Side-chain swaps in a minibinder against a MarR family regulator

The target is a DNA-binding MarR family transcriptional regulator from Actinomycetes.

Target sequence: MKPIGYWLNRTDKALTHCMNDMLEGFGLTRTAWQVLNVIRDTPESTDADVLSVLASNADTSTLIAAIDTVLAEGWVARPAPERLALTPGGRQQLADVAGRVEAFRSLSTTGISPDEYRTAVFVLERMTHNLETPRQHETAVRPTQQNAPVEGPAGLMDRYQGHQQIHRTA

Starting binder sequence: SHSELFSEEQKKKFKEVVKLLIKMAVIENYGNGEENKKKFKKFEKEAFEIMKTFSDKQVDLLFEHYEKKQLKIGIEQLEAADKLIN

Structure prediction before any mutation:
Amino acid sequence: MKPIGYWLNRTDKALTHCMNDMLEGFGLTRTAWQVLNVIRDTPESTDADVLSVLASNADTSTLIAAIDTVLAEGWVARPAPERLALTPGGRQQLADVAGRVEAFRSLSTTGISPDEYRTAVFVLERMTHNLETPRQHETAVRPTQQNAPVEGPAGLMDRYQGHQQIHRTA
Amino acid sequence: SHSELFSEEQKKKFKEVVKLLIKMAVIENYGNGEENKKKFKKFEKEAFEIMKTFSDKQVDLLFEHYEKKQLKIGIEQLEAADKLIN
């Protein structure tokens, strides 16, 4: 059995290659696609908003070039200085990209049950947290005691005072 | 929907919390790295501090509003996938 690091490297390269090939069919780099997703989901997006969210994904010059490209190709327009918004055509094309990405995800997990997939993701997340925690802090404090990656707003409210869960159904 | 239940100051804070929740979701979906984790926790604390000033009914309305926004986004993504399959 090959170690987990061997498969992590191979799977990442395969996913990256396949994703880039699919995106190329839409004229998009992976970075440009990420830029579009942030603009779509961030009300009143600014260039700074995009750069801040994606700072760990690519260097600043690559992100700026991606922004320039999506503007030049008509995915995005500027309704005001430093503001970014999807054009109607860009919104439709991005929805088409999202659909193709979902089809790819389904294909890549062929023969893998939802439970197997979920377990693999949780294992990788826990290993990542163990490795990112200094040994002197292993007793610590970054408890994954919530047992999940940072949850959405519903999970945030579970921690608020408990009784907010009771009131969700009201 | 029940804008008369909120003072003008609370209406501004309501909008601020919704923006914080959306920023947290954007980070969760697309962000990586320790700086984004720190920003997420900061936004979470800011949202909590505002929500502590709201009544239970006001918080219920805020969650309902936010959940409707998130559901609308999910439906749009599913409809796009269905178009490509069919």
């Amino acid at each position: 059995m090959k170690p987990i690091g061997y498969w992590l490297n191979r799977t990442d390269k395969a996913l990256t290659h396949c994703m880039n090939d699919m995106l190329e069919g839409f004229g998009l780099t992976r970075t440009a696609w990420q830029v579009l997703n942030v603009i779509r989901d961030t009300p009143e997006s600014t260039d700074a908003d995009v750069l801040s969210v994606l700072a760990s994904n690519a260097d600043t010059s690559t992100l700026i070039a991606a922004i320039d490209t999506v503007l030049a190709e008509g995915w995005v327009a500027r309704p005001a200085p430093e503001r970014l918004a999807l054009t109607p055509g860009g919104r439709q094309q991005l929805a088409d990209v999202a659909g193709r990405v979902e089809a790819f995800r389904s294909l890549s997990t062929t023969g893998i049950s939802p439970d197997e997939y979920r377990t693999a993701v949780f294992v990788l997340e826990r290993m990542t947290h163990n490795l990112e925690t200094p040994r002197q802090h292993e007793t610590a404090v970054r408890p994954t005691q919530q047992n999940a990656p940072v949850e959405g707003p519903a999970g945030l409210m579970d921690r608020y005072q408990g009784h907010q869960q009771i009131h969700r159904t009201a | 929907s029940h804008s008369e239940l909120f003072s003008e100051e609370q209406k501004k804070k309501f909008k601020e919390v919704v923006k914080l929740l959306i920023k947290m979701a954007v980070i969760e979906n697309y962000g990586n790295g320790e700086e984004n984790k720190k920003k997420f926790k900061k936004f979470e604390k800011e949202a909590f501090e505002i929500m502590k000033t709201f009544s239970d009914k006001q918080v219920d309305l805020l969650f309902e509003h936010y959940e409707k926004k998130q559901l609308k986004i999910g439906i749009e993504q599913l409809e796009a996938a269905d178009k490509l399959i069919n």

Every structure described here, and every gain, loss or tie, is computed rather than measured.

1. D60L replaces an aspartate in binder helix 3 that has no steady partner on the target. What it does is leave predicted binding about as it was. The pose shifts, but leucine finds no partner either, which may explain the tie. The starting design remains the baseline.

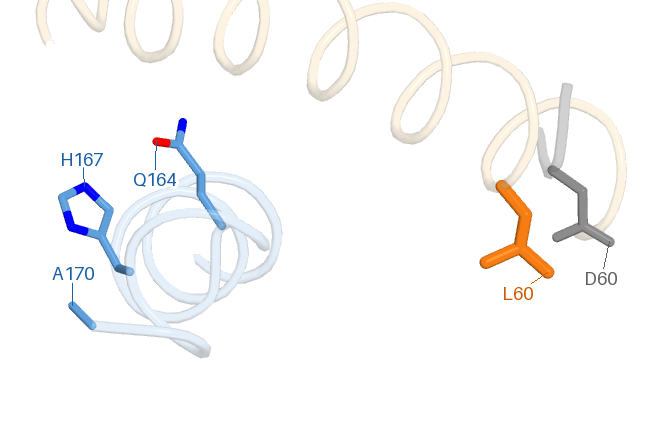
D60L with target Q164, H167 and A170; in close-ups the old side chain is gray, the new one orange and the target's residues blue. Here and below, any dashes link polar atoms that lie close in one sampled model; only those that persist from model to model count as bonds in the text.

2. Y30F removes the hydroxyl from a helix 1 tyrosine that lies against target N37, V38 and D41 and hydrogen-bonds to R40 and D41. Predicted effect on the binder's hold: much looser. No reliable pose emerges. Since the ring is retained, the hydroxyl's bonds are probably what is missed.

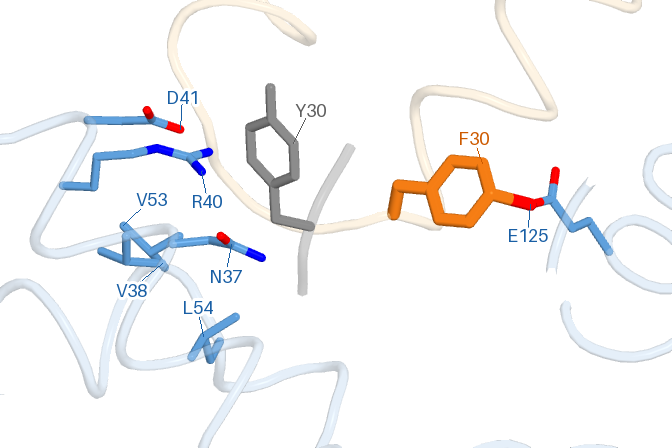
Y30F with target N37, V38, R40 and D41.

3. V26K/Y30S/N36D changes that tyrosine, a valine touching target D41 and V53, and an asparagine bonded to the V53 backbone. This candidate likely ranks far below the baseline. It cannot be placed with confidence, and the loss cannot be assigned to any one swap.

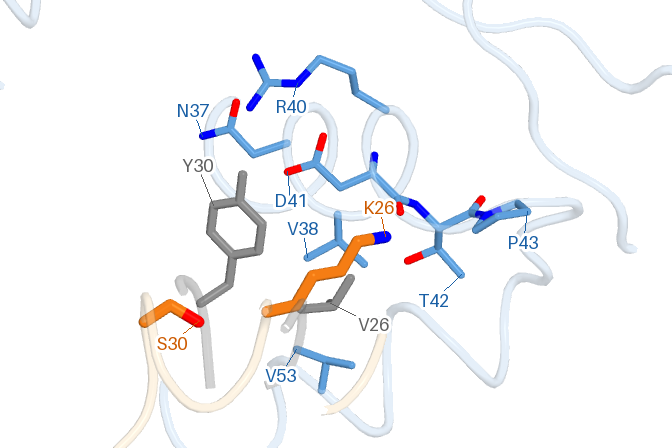
Y30S and V26K laid onto the baseline pose, near target V38, D41 and V53.

4. L21V/Y30R/L84I alters the tyrosine again, along with L21, which touches target P153, and L84, which touches target D96, G99 and R100. Together they weaken the modelled interaction, and the pose is uncertain. Arginine may fit the tyrosine's site poorly, though the other swaps could contribute.

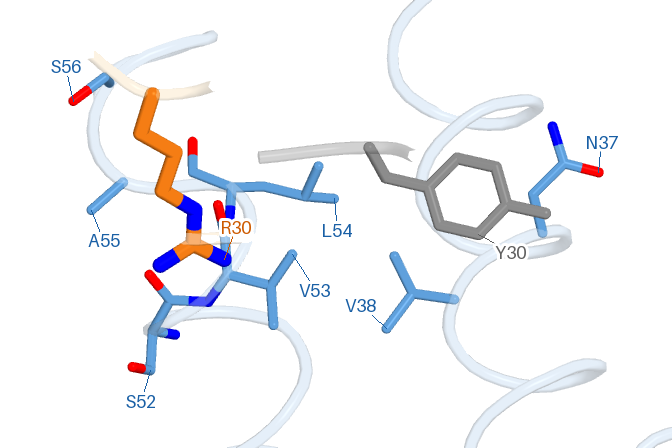
Y30R laid onto the baseline pose, near target N37, V38 and V53.

5. K39N shortens a helix 2 lysine that hydrogen-bonds to target S52. What this does is reduce predicted binding. There is no dependable pose to inspect, but asparagine plausibly lacks the reach for that bond.

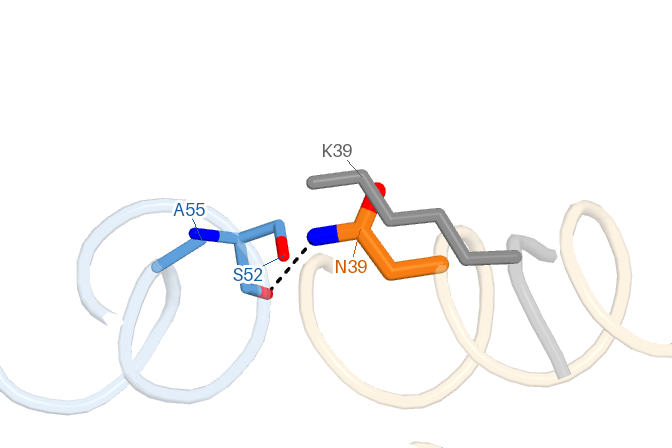
K39N with target S52 and A55.

6. L21I moves the branch point of the helix 1 leucine resting on target P153. Computed effect on the hold: much tighter. Isoleucine meets target L156 and the pose shifts. Binder F40 reaches target G152, binder Y66 bonds to the backbone of target A154, and binder L78 meets target P43, while binder L84 leaves target G99 and R100. The gain may come from this broader reseating. L21I joins the baseline.

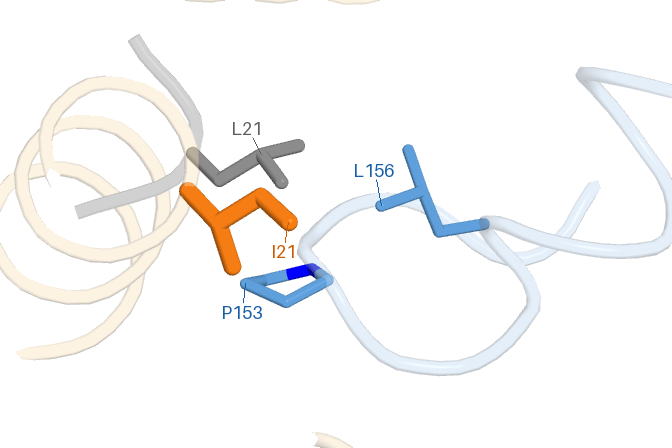
L21I with target P153 and L156.

7. N36L puts a hydrocarbon in place of the helix 2 amide bonded to the backbone of target V53. With it, the binder likely ranks far below the baseline. No trustworthy pose results. Leucine is similar in size but its side chain cannot hydrogen-bond, suggesting that the bond matters.

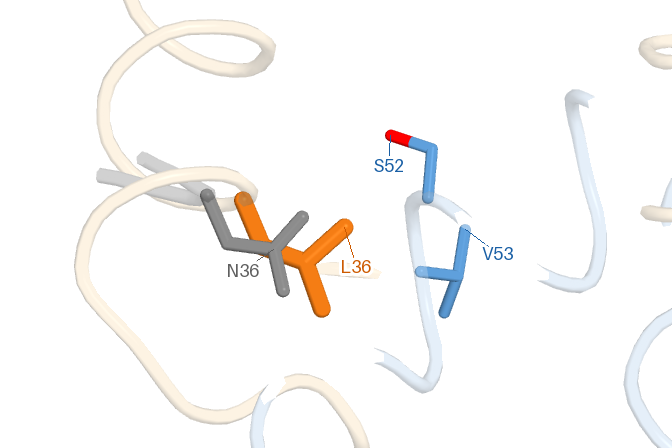
N36L laid onto the baseline pose, near target S52 and V53.

8. L78F enlarges the helix 4 leucine lying against target P43. The thing to know is that it leaves the predicted interaction essentially alone. Phenylalanine still touches P43, though binder E28 loses target G152. Either nonpolar side chain seems to serve, and the baseline keeps leucine.

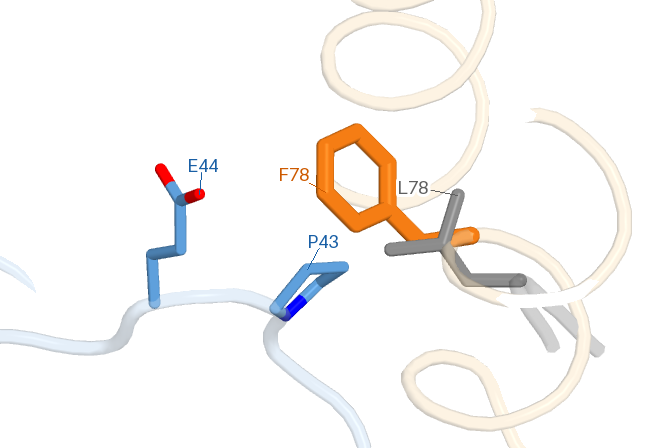
L78F with target P43 and E44.

9. V26N introduces a polar group where the helix 1 valine nestles among target V38, D41 and V53. It sharply reduces expected binding. The model finds no convincing pose, perhaps because an amide is costly to bury between the target's valines.

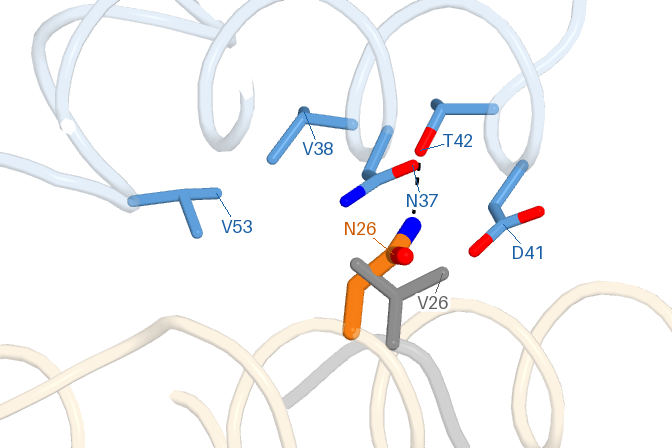
V26N with target V38, D41 and V53.

10. I75E replaces a helix 4 isoleucine that only grazes target R40, P43 and R91. Predicted effect on the hold: tighter. Glutamate settles against target P43 and hydrogen-bonds to the backbone of target E44, plausibly anchoring a loose edge. Binder M24, I73 and G74 gain contacts with target L156, R91 and the R40 backbone respectively, while binder E28 and F63 lose target G152 and L156. I75E is carried forward.

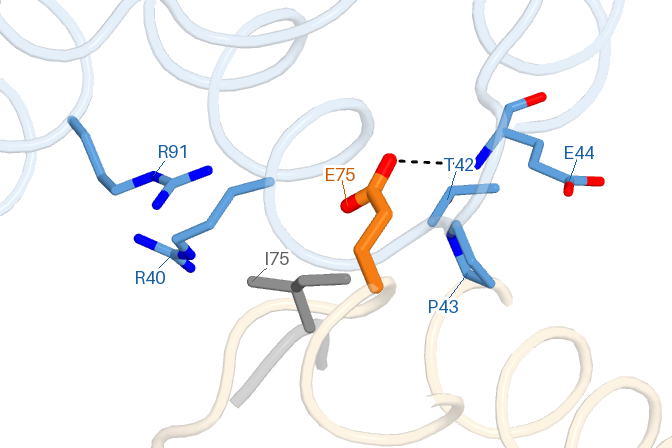
I75E with target R40, P43, E44 and R91.

11. L5D/I22T/N36Y changes a loop leucine with no steady contact, an isoleucine on target P43, and the asparagine bonded to target V53. The candidate likely ranks far below the baseline. Its placement is unresolved. Losing the asparagine is a reasonable suspect, but this combination does not isolate it.

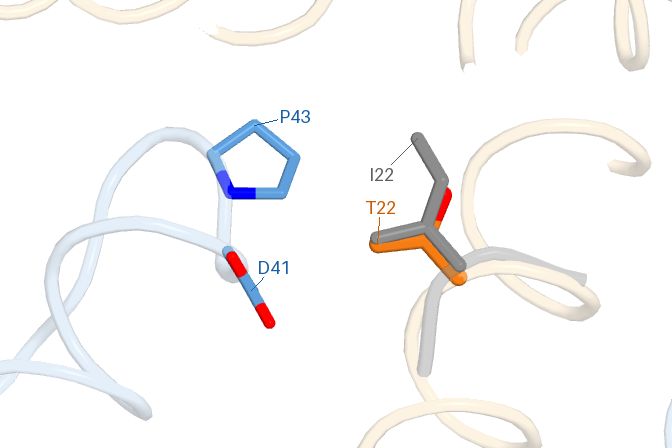
I22T laid onto the baseline pose, near target D41 and P43.

12. L71G strips the side chain from a binder loop residue with no lasting target contact. The modelled interaction stays about the same. Glycine makes no contact either, and binder Y66 slips off target P153. The leucine appears dispensable, but the swap is not adopted here.

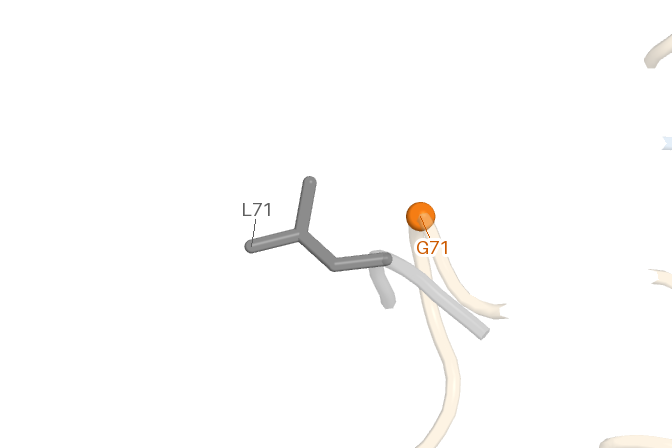
L71G, with no target residue close enough to draw.

13. K15R exchanges a helix 1 lysine that has no regular target partner. What it does is reduce predicted binding. Arginine forms a salt bridge with target E44, yet binder I73 and E76 lose their packing and salt bridge with target R91. The new charge pair may not repay those losses.

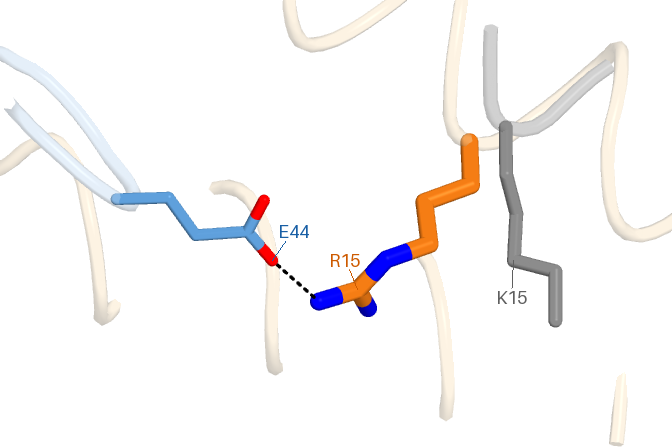
K15R with target E44.

14. N36Y, now alone, replaces the asparagine bonded to the backbone of target V53. Expected effect on the hold: much looser. Tyrosine finds no steady contact. Binder K39 gains packing against target S52, but binder N32 loses its bond to target N57, and binder E76 its bridge to target R91. As with leucine, the missing backbone bond is the likely cause.

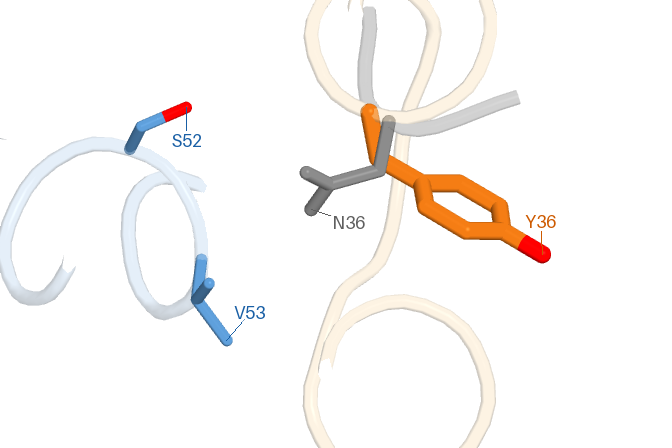
N36Y with target S52 and V53.

15. G33Q adds a side chain to a loop glycine that just brushes target S56. With it, the binder likely ranks far below the baseline. Glutamine gains no partner, neighboring binder N32 loses its bonds to target S56 and N57, and binder Y66 leaves target P153. Glycine may permit a backbone shape that positions N32.

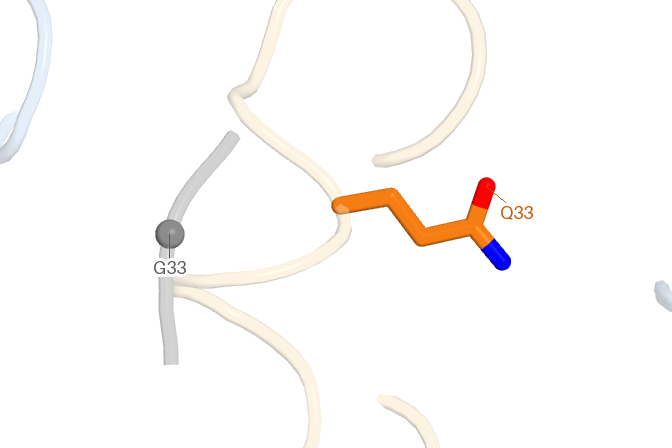
G33Q, with the old binder laid onto the new pose and no target residue close enough to draw.

16. E44I replaces the binder's helix 2 glutamate, which leans on target L156. The thing to know is that it weakens the computed interaction. Isoleucine makes no steady contact, and binder M24 also loses L156. Reach may count for more here than a nonpolar surface.

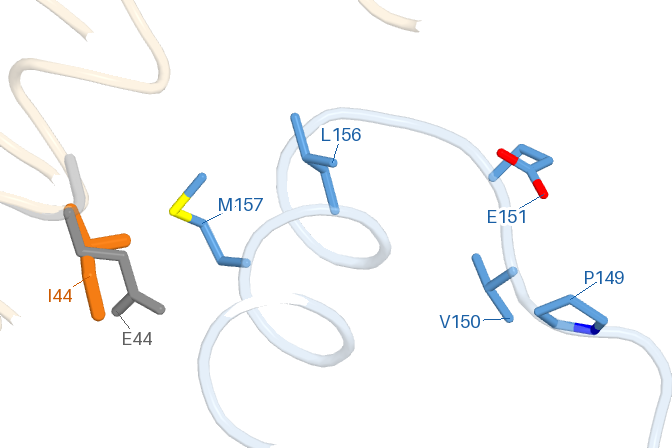
Binder E44I with target V150, E151, L156 and M157.

17. V59L/L71G/I73P changes a helix 3 valine touching target Y160, the unengaged loop leucine, and a loop isoleucine touching target R40 and R91. Together they boost predicted binding. L59 stays on Y160, P73 rests on R40, and the G71 backbone now bonds to R40. Binder I21, A25 and E28 gain target M157, P153 and G152 respectively, while binder Y30 loses its bond to R40 and binder E76 its bridge to R91. L71G alone was neutral, so the gain presumably involves its companions, perhaps through proline reshaping the loop. All three are kept.

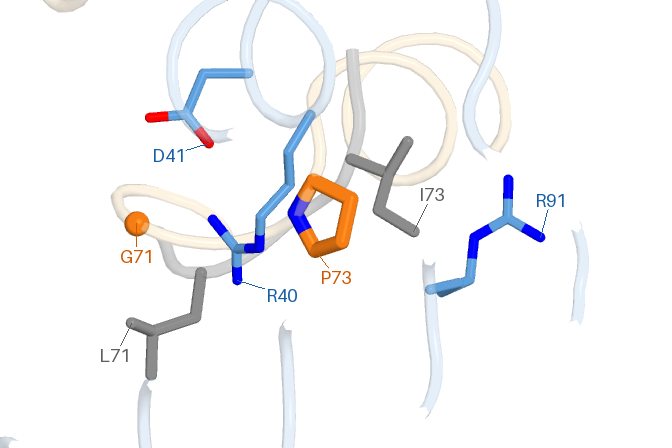
I73P and L71G with target R40, D41 and R91.

The best design overall carries L21I/V59L/L71G/I73P/I75E and is predicted to bind far better than the start.

Final sequence: SHSELFSEEQKKKFKEVVKLIIKMAVIENYGNGEENKKKFKKFEKEAFEIMKTFSDKQLDLLFEHYEKKQGKPGEEQLEAADKLIN

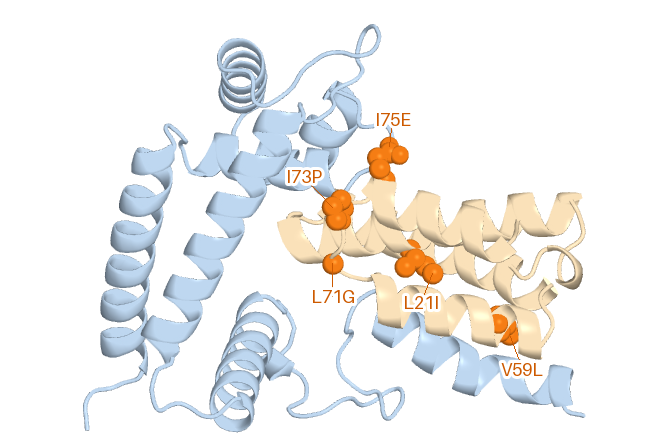
The final complex, with the target pale blue, the binder pale orange and side chains that differ from the start as orange spheres.

Along target N37 to N57, the predictions favor precise hydrogen bonding around a small nonpolar contact. On the binder, that means tyrosine at 30 for target D41, asparagine at 36 for the backbone of target V53, and lysine at 39 for target S52. It also means valine at 26, and glycine at 33 beside the hydrogen-bonding N32.

Along target P153 to Y160, they favor nonpolar packing from binder I21, M24, F48, M51, L59, F63 and Y66, with glutamate retained at binder position 44, where it pairs with target R159. Near target R40 to E44, they favor glutamate at binder 75 and accept leucine or phenylalanine at 78. Binder G71 and P73 are supported only as a set with L59.

The predictions argue against removing the hydroxyl at binder position 30, putting a polar group at 26, replacing the amide at 36, shortening 39 or 44, or adding bulk at 33. They also disfavor arginine at 15, whose new salt bridge comes with lost contacts elsewhere.